# Mutations in a nanobody directed at HycA

The target was HycA, a formate hydrogenlyase regulatory protein from Actinomycetes, possibly represented here by a single domain. Its site spanned strands, loops and helices, mixing exposed aromatic side chains with acidic residues and arginines.

Target sequence: MRLPDVIPIKYEPDYRTGRIGRHAGGQFFADITGAYQEGVRPGRDWRNQQRIYAVLHLFDEIGHHTGSNLRFTGFRGDSPAAVEAAEQVLSNWLAGLDAVTNCSIGIRPFRVDFDNVVFGLIDETTDDPDEGHGGPWAELYPQRLGFYEPWNGEYDT

Starting nanobody sequence: EVQLQASGGGLVQAGGSLRLSCAASGRPFKRRIDAWFRQAPGKEREFVTAINDKNGATSYTDSVKGRFTISRDNAKNTVYLEMNSLKPEDTAVYYCATQRASRRQEGFGPEEFNYWGQGTQVTVSS

Structure prediction before any mutation:
């Protein structure tokens, strides 16, 4: 079993996909998210381990990744300041896009390694009954949004 | 949808023991992490312990190691917290929580967990 070429992502203003859509150059996915660097095992000091990022991923009209803007703005323990800084950075990036409309998008898997953090939409399909989800699975990182059949843009968190 | 029901709290003397239970209902994830958090008055909710559904691996915050034990009964879809050698500092509302495990990101902060029980009060008198 394998993923479809293009994975729909539903626009949900009240949940986890509230800043996605189209612009003059194609499609975009924007977010503010926490992440851990690879190899970090979060423990009781997790607030000083979780990094806050402003995220803007850009795609062409048929879903190929064309670029990303990514900015570390502080640790979770520095909130609300870290989150407020990320909001400002993302607001500035979005202001640079022309003809923005928030809507559902369709994008292809992609991966960006930045700050020793994995970002992107990655094929996590596996036949291992203890690891798998009963079929093809695409996961968006670091947000951990899982996409699956029937590919209607809905996701697990 | 997962619903969690925590129980087993109460008042106990220092040095005593309690067993907390967290029963889950609904469709659980195949790979998941079950955890206990606690929140003392005037403090933020903090991680206590977690167990990975697949391999039974456990994690504990330092202040409870050797005194607390997390376990899971898959037949009953229930997670337990055995608390021994209780101290007044353990007084808190204890919450159980569950997250879907992910292959590339893991964390034990409260926002990492999507489903929460209502909490059960544990009070340890000196």
């Amino acid at each position: 079993m394998r993923l479809p070429d293009v994975i729909p992502i539903k626009y949900e203003p009240d949940y986890r996909t509230g800043r996605i859509g189209r612009h003059a150059g194609g499609q975009f996915f924007a977010d503010i998210t926490g992440a851990y660097q690879e190899g970090v095992r979060p423990g009781r000091d997790w607030r000083n381990q979780q990094r806050i990022y402003a995220v803007l991923h850009l795609f062409d009209e048929i879903g190929h990744h064309t670029g990303s803007n990514l900015r570390f703005t502080g640790f979770r323990g520095d909130s609300p300041a870290a989150v407020e800084a990320a909001e400002q950075v993302l607001s500035n990036w979005l202001a640079g896009l022309d003809a923005v409309t928030n809507c559902s998008i369709g994008i292809r898997p992609f991966r960006v390694d930045f700050d020793n953090v994995v970002f992107g939409l990655i094929d996590e399909t596996t036949d291992d009954p203890d690891e798998g989800h009963g079929g093809p699975w695409a996961e968006l990182y670091p947000q951990r949004l899982g996409f699956y059949e029937p590919w209607n843009g809905e996701y697990d968190t | 949808e997962v619903q969690l029901q925590a129980s087993g709290g109460g008042l106990v003397q220092a040095g005593g023991s309690l067993r907390l239970s967290c029963a889950a209902s609904g469709r659980p994830f195949k790979r998941r992490i079950d955890a206990w958090f606690r929140q003392a008055p005037g403090k933020e909710r903090e991680f206590v312990t977690a167990i990975n559904d697949k391999n039974g691996a456990t994690s504990y915050t330092d202040s409870v190691k050797g005194r607390f034990t997390i376990s899971r009964d898959n037949a009953k879809n229930t997670v337990y917290l055995e608390m021994n050698s209780l101290k007044p500092e353990d007084t808190a509302v204890y919450y159980c929580a569950t997250q879907r495990a992910s292959r590339r990101q893991e964390g034990f902060g409260p926002e990492e967990f999507n489903y929460w029980g209502q909490g059960t009060q544990v009070t340890v008198s000196s």

All structures and effects on binding were computed rather than measured, and may be mistaken. Residues were numbered sequentially along each chain, without an antibody numbering scheme. Each candidate was made from, and compared with, the working design, meaning the best nanobody up to that point. Binder positions 29 and 31 lay in the CDR1 loop, 54 in CDR2, and 99 to 114 in CDR3.

## Arginine 103 to proline, glycine 107 to tyrosine, glycine 109 to valine

Computed binding went up, and this candidate became the working design. The glycines had only grazed the target, whereas Tyr107 packed against target Tyr36 and Pro42, and Val109 against target Pro42 and Trp46. Pro103 rested on target Glu124 and Glu139, giving up the arginine's salt bridges to Glu124 and Glu131. Covering the aromatic patch plausibly outweighed the lost polar contacts, although no mutation was tested alone.

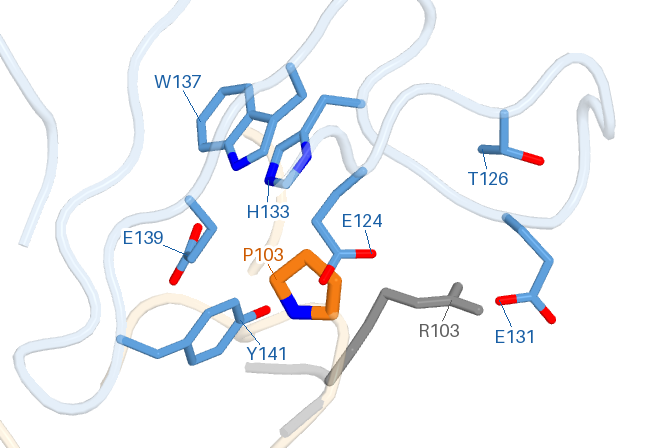
Arginine 103 to proline near target Glu124, Glu131 and Glu139, with the old side chain gray, the new one orange and target residues blue. The close-ups each come from a single predicted structure, whose polar contacts are dashed; the text counts only contacts that most of the models share.

## Lysine 54 to tyrosine, tyrosine 107 to glycine, glutamate 111 to aspartate

The predicted effect was negative. Tyr54 exchanged a salt bridge with target Glu131 for a hydrogen bond to the Glu124 backbone. Restoring glycine at 107 removed the packing on target Tyr36 and Pro42, and the shorter Asp111 stayed against target Trp46 but lost the hydrogen bond to Gln50. Any of these losses could have contributed.

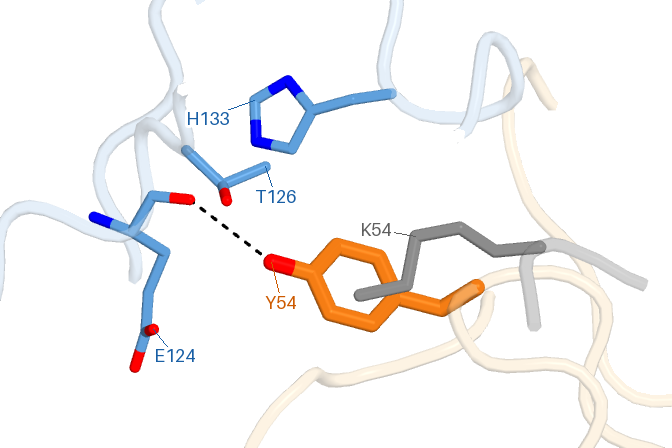
Lysine 54 to tyrosine near target Glu124 and His133, with the old binder laid onto the new pose.

## Arginine 100 to histidine, proline 103 to leucine, valine 109 to leucine

This candidate scored below the working design. His100 hydrogen-bonded to target Glu139 but lacked the arginine's salt bridge there and its bond to the Arg144 backbone. Leu103 kept only the contact with target Glu124, while Leu109 had the same partners as valine. Binder Arg27 gained a salt bridge to target Asp156, but framework Glu44 lost one to target Arg47.

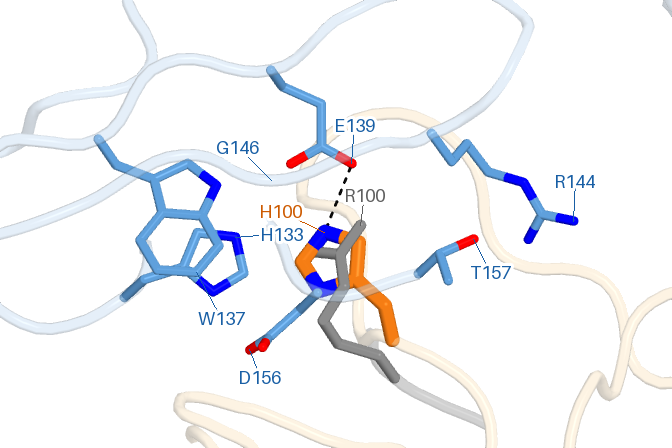
Arginine 100 to histidine among target Trp137, Glu139 and Arg144.

## Glutamine 99 to aspartate, glutamine 105 to tyrosine, glutamate 111 to aspartate

Computed binding went down sharply. Position 99 remained peripheral, and Tyr105 added target Arg144 to the glutamine's contact with Tyr141. Asp111 again lost the bond to target Gln50, and binder Tyr107 left target Tyr36 and Pro42 to hydrogen-bond with Arg144. Uncovering that patch may have been costly, but the responsible mutation could not be singled out.

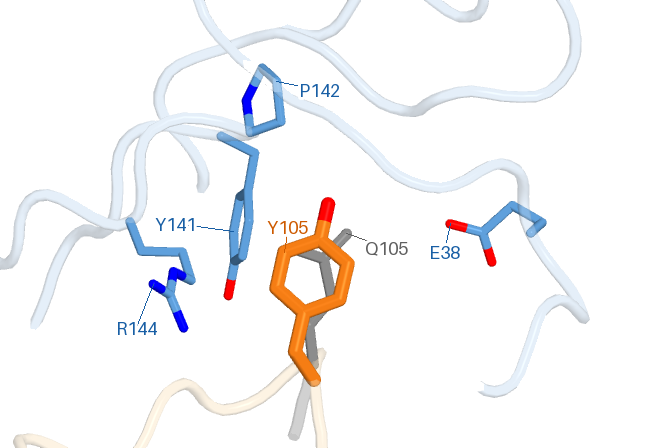
Glutamine 105 to tyrosine near target Tyr141 and Arg144.

## Arginine 31 to glutamine, glutamine 99 to tyrosine, tyrosine 107 to leucine

This combination was expected to be a much weaker binder. Gln31 still touched target Gly132 but lost the arginine's bond to that residue's backbone and its packing on His133. Tyr99 made little contact, and Leu107 retained the tyrosine's partners while adding target Arg144. Binder Ser102 also lost its bond to target Glu139, and Gln105 its packing on target Tyr141, suggesting a wider disturbance of CDR3.

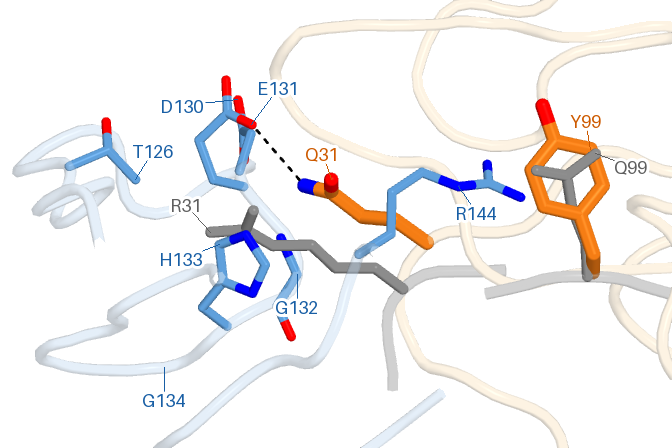
Arginine 31 to glutamine and glutamine 99 to tyrosine, with target Gly132, His133 and Arg144.

## Arginine 31 to serine, arginine 104 to glycine, glutamate 111 to serine

The predicted effect was strongly negative, and the nanobody could not be placed reliably. In the working design, Arg104 had formed a salt bridge with target Glu124 and lain against Tyr141. Shortening it along with Arg31 and Glu111 probably removed support from separate parts of the site at once.

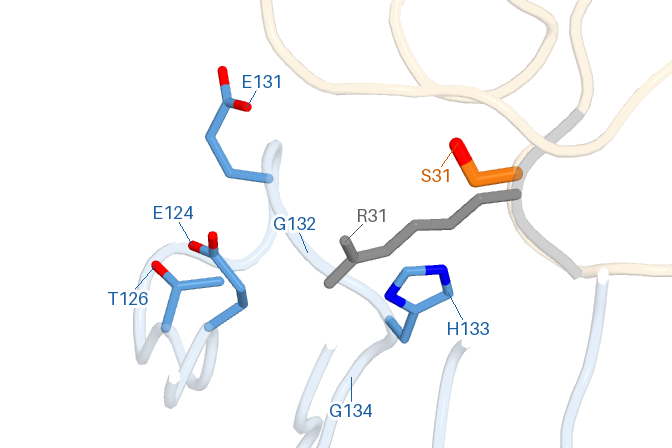
Arginine 31 to serine near target Gly132 and His133, with the candidate laid onto the working design's pose.

## Arginine 104 to tyrosine, glutamate 111 to serine, asparagine 114 to threonine

The candidate scored far below the working design, with no dependable pose from which to read new contacts. Tyrosine could not supply the charge that had paired with target Glu124, and serine was probably too short to replace glutamate against target Trp46 and Gln50. Asn114 had only brushed target Thr157.

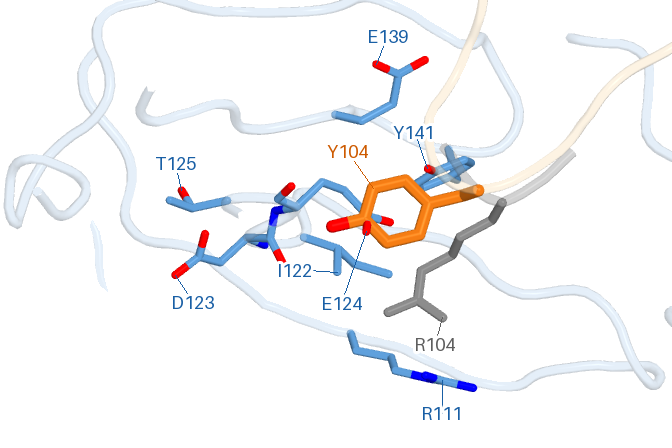
Arginine 104 to tyrosine near target Glu124 and Tyr141, with the candidate laid onto the working design's pose.

## Asparagine 114 to aspartate

Computed binding was essentially unchanged, and the mutation was not kept. Both side chains merely skimmed target Thr157, so the added charge apparently had little to act on.

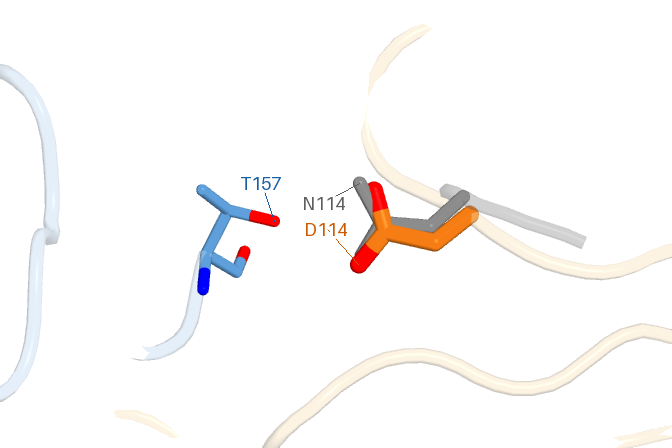
Asparagine 114 to aspartate beside target Thr157.

## Arginine 31 to histidine, proline 103 to asparagine, glutamate 106 to aspartate

A much weaker binder was predicted. His31 bonded to the target backbone at Asp130 instead of Gly132, and Asp106 formed a salt bridge with target Arg144 where glutamate had lacked a stable partner. Asn103 left target Glu139 and hydrogen-bonded to Glu124, while binder Arg104 switched from target Glu124 to Glu38. The new polar contacts may have come at the price of displacing that arginine.

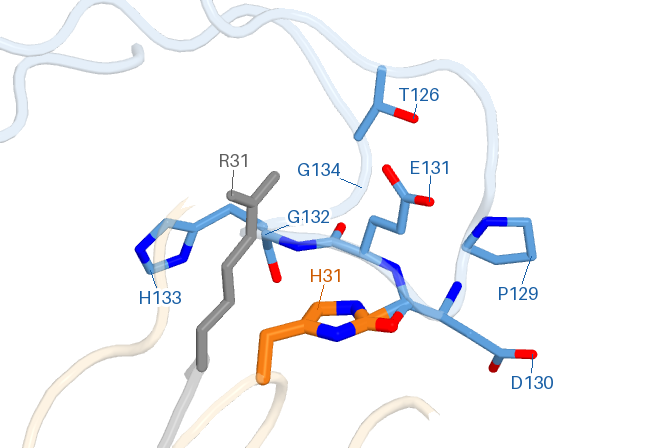
Arginine 31 to histidine near target Asp130, Glu131 and Gly132.

## Asparagine 114 to glycine

The predicted effect was neutral, and the working design stood. The faint contact with target Thr157 disappeared, and binder Ala101 gained a hydrogen bond from its backbone to target His133. As with aspartate, the side chain at 114 seemed to matter little.

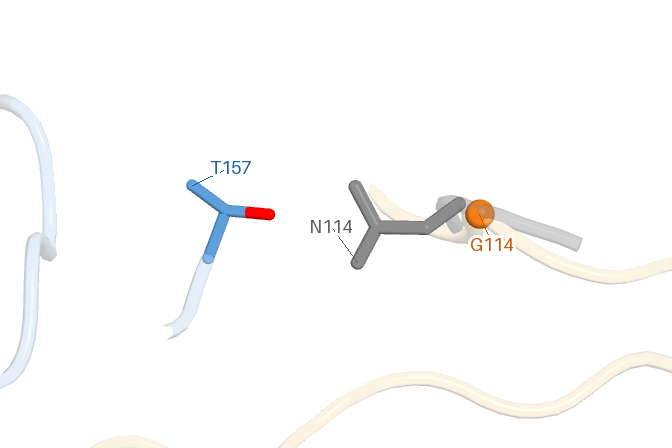
Asparagine 114 to glycine beside target Thr157.

## Valine 109 to tyrosine

This mutation alone sent computed binding steeply down and left the pose uncertain. Valine had fitted against target Pro42 and Trp46, as had leucine, and the starting glycine had also allowed a defined pose. The tyrosine ring was therefore probably too bulky for the space.

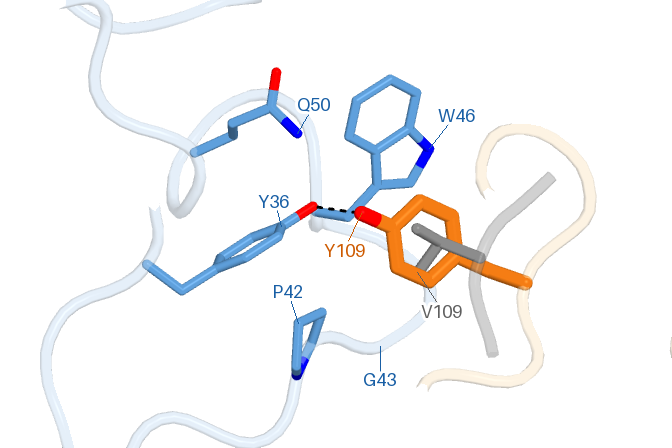
Valine 109 to tyrosine near target Tyr36, Pro42 and Trp46.

## Glutamine 99 to asparagine, arginine 104 to glycine, tyrosine 107 to valine

The candidate scored far below the working design and yielded no trustworthy pose. Gln99 had been marginal, so likelier causes were the loss of the arginine's pairing with target Glu124 and reduced coverage of target Tyr36 and Pro42 by the smaller valine.

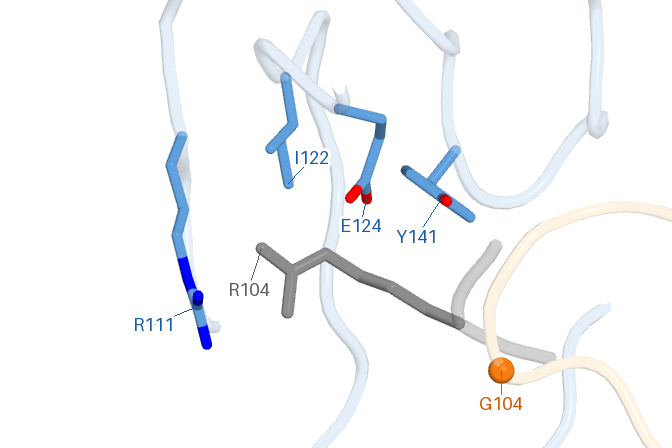
Arginine 104 to glycine near target Glu124 and Tyr141, with the candidate laid onto the working design's pose.

## Arginine 100 to glutamine

This candidate scored about level with the working design and was not adopted. Gln100 replaced the salt bridge to target Glu139 with a hydrogen bond and lost the packing on Trp137. It kept the bond to the target Arg144 backbone and added a backbone bond with Thr157. Positive charge thus appeared dispensable when hydrogen bonding was preserved.

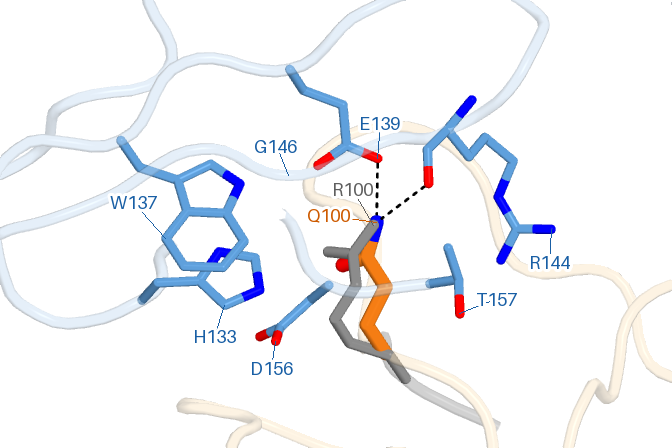
Arginine 100 to glutamine among target Glu139, Arg144 and Thr157.

## Glutamine 105 to tyrosine

The predicted effect was positive, and the mutation entered the working design. Tyr105 preserved the glutamine's packing on target Tyr141 and also lay against and hydrogen-bonded to target Glu38, a combination suited to a ring tipped with a hydroxyl. The earlier drop involving this mutation therefore probably arose from the accompanying aspartates at 99 and 111, or their interplay with it.

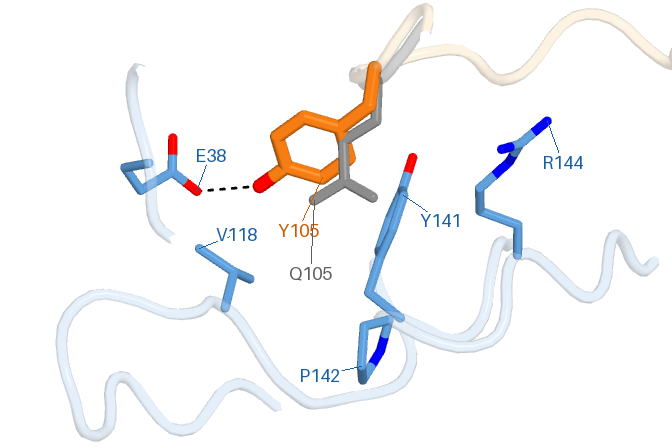
Glutamine 105 to tyrosine near target Glu38 and Tyr141.

## Phenylalanine 29 to leucine, arginine 31 to tyrosine, glutamate 111 to aspartate

Computed binding fell far below that of the updated working design. Position 29 had little contact before or after, and Tyr31 traded a hydrogen bond with target His133 for one to the Gly132 backbone. Asp111 kept its partners this time and added a salt bridge to target Arg76. These local changes did not explain the drop, although binder Tyr105 lost its hold on target Glu38, and Arg104 its packing on target Ile122.

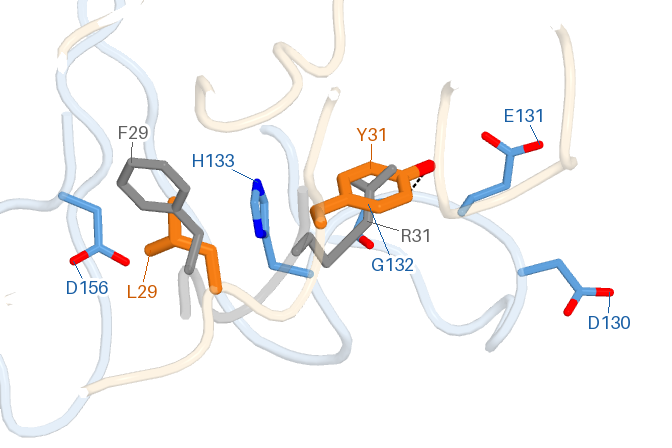
Arginine 31 to tyrosine and phenylalanine 29 to leucine, with target Gly132, His133 and Asp156.

## The final design

The best design combined arginine 103 to proline, glutamine 105 to tyrosine, glycine 107 to tyrosine and glycine 109 to valine. It was expected to be a much stronger binder than the starting nanobody, and its interface was modelled with moderate confidence.

Final sequence: EVQLQASGGGLVQAGGSLRLSCAASGRPFKRRIDAWFRQAPGKEREFVTAINDKNGATSYTDSVKGRFTISRDNAKNTVYLEMNSLKPEDTAVYYCATQRASPRYEYFVPEEFNYWGQGTQVTVSS

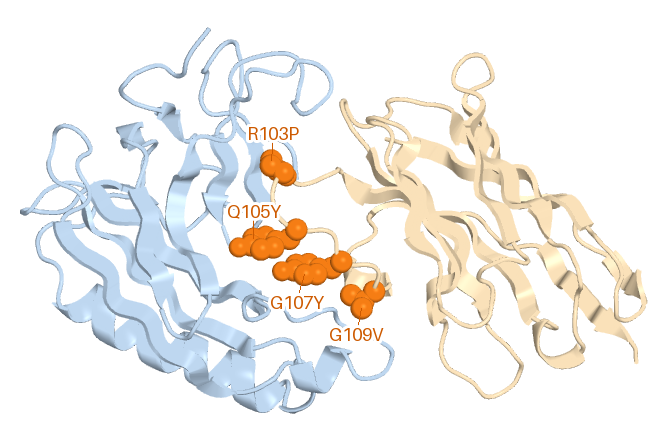
The final complex, with the target pale blue, the binder pale orange and side chains differing from the start as orange spheres.

## What the predictions favored

The predictions favored an interface carried by CDR3, with tyrosine at 105 against target Glu38 and Tyr141, tyrosine at 107 over target Tyr36 and Pro42, a compact hydrophobic residue at 109 beside target Trp46, and proline at 103. Only the gain at 105 was isolated.

Around this packing, they favored binder Arg104 paired with target Glu124, binder Glu111 reaching target Trp46 and Gln50, and binder Arg31 at target His133. Every candidate replacing one of these scored lower, though always with other mutations present. Position 100 accepted arginine or glutamine as a hydrogen-bond donor, and position 114 was tolerant. The changes to avoid were a bulky ring at 109 and, less certainly, shortening the charged residues at 31, 104 and 111 or adding polar contacts at the expense of established packing.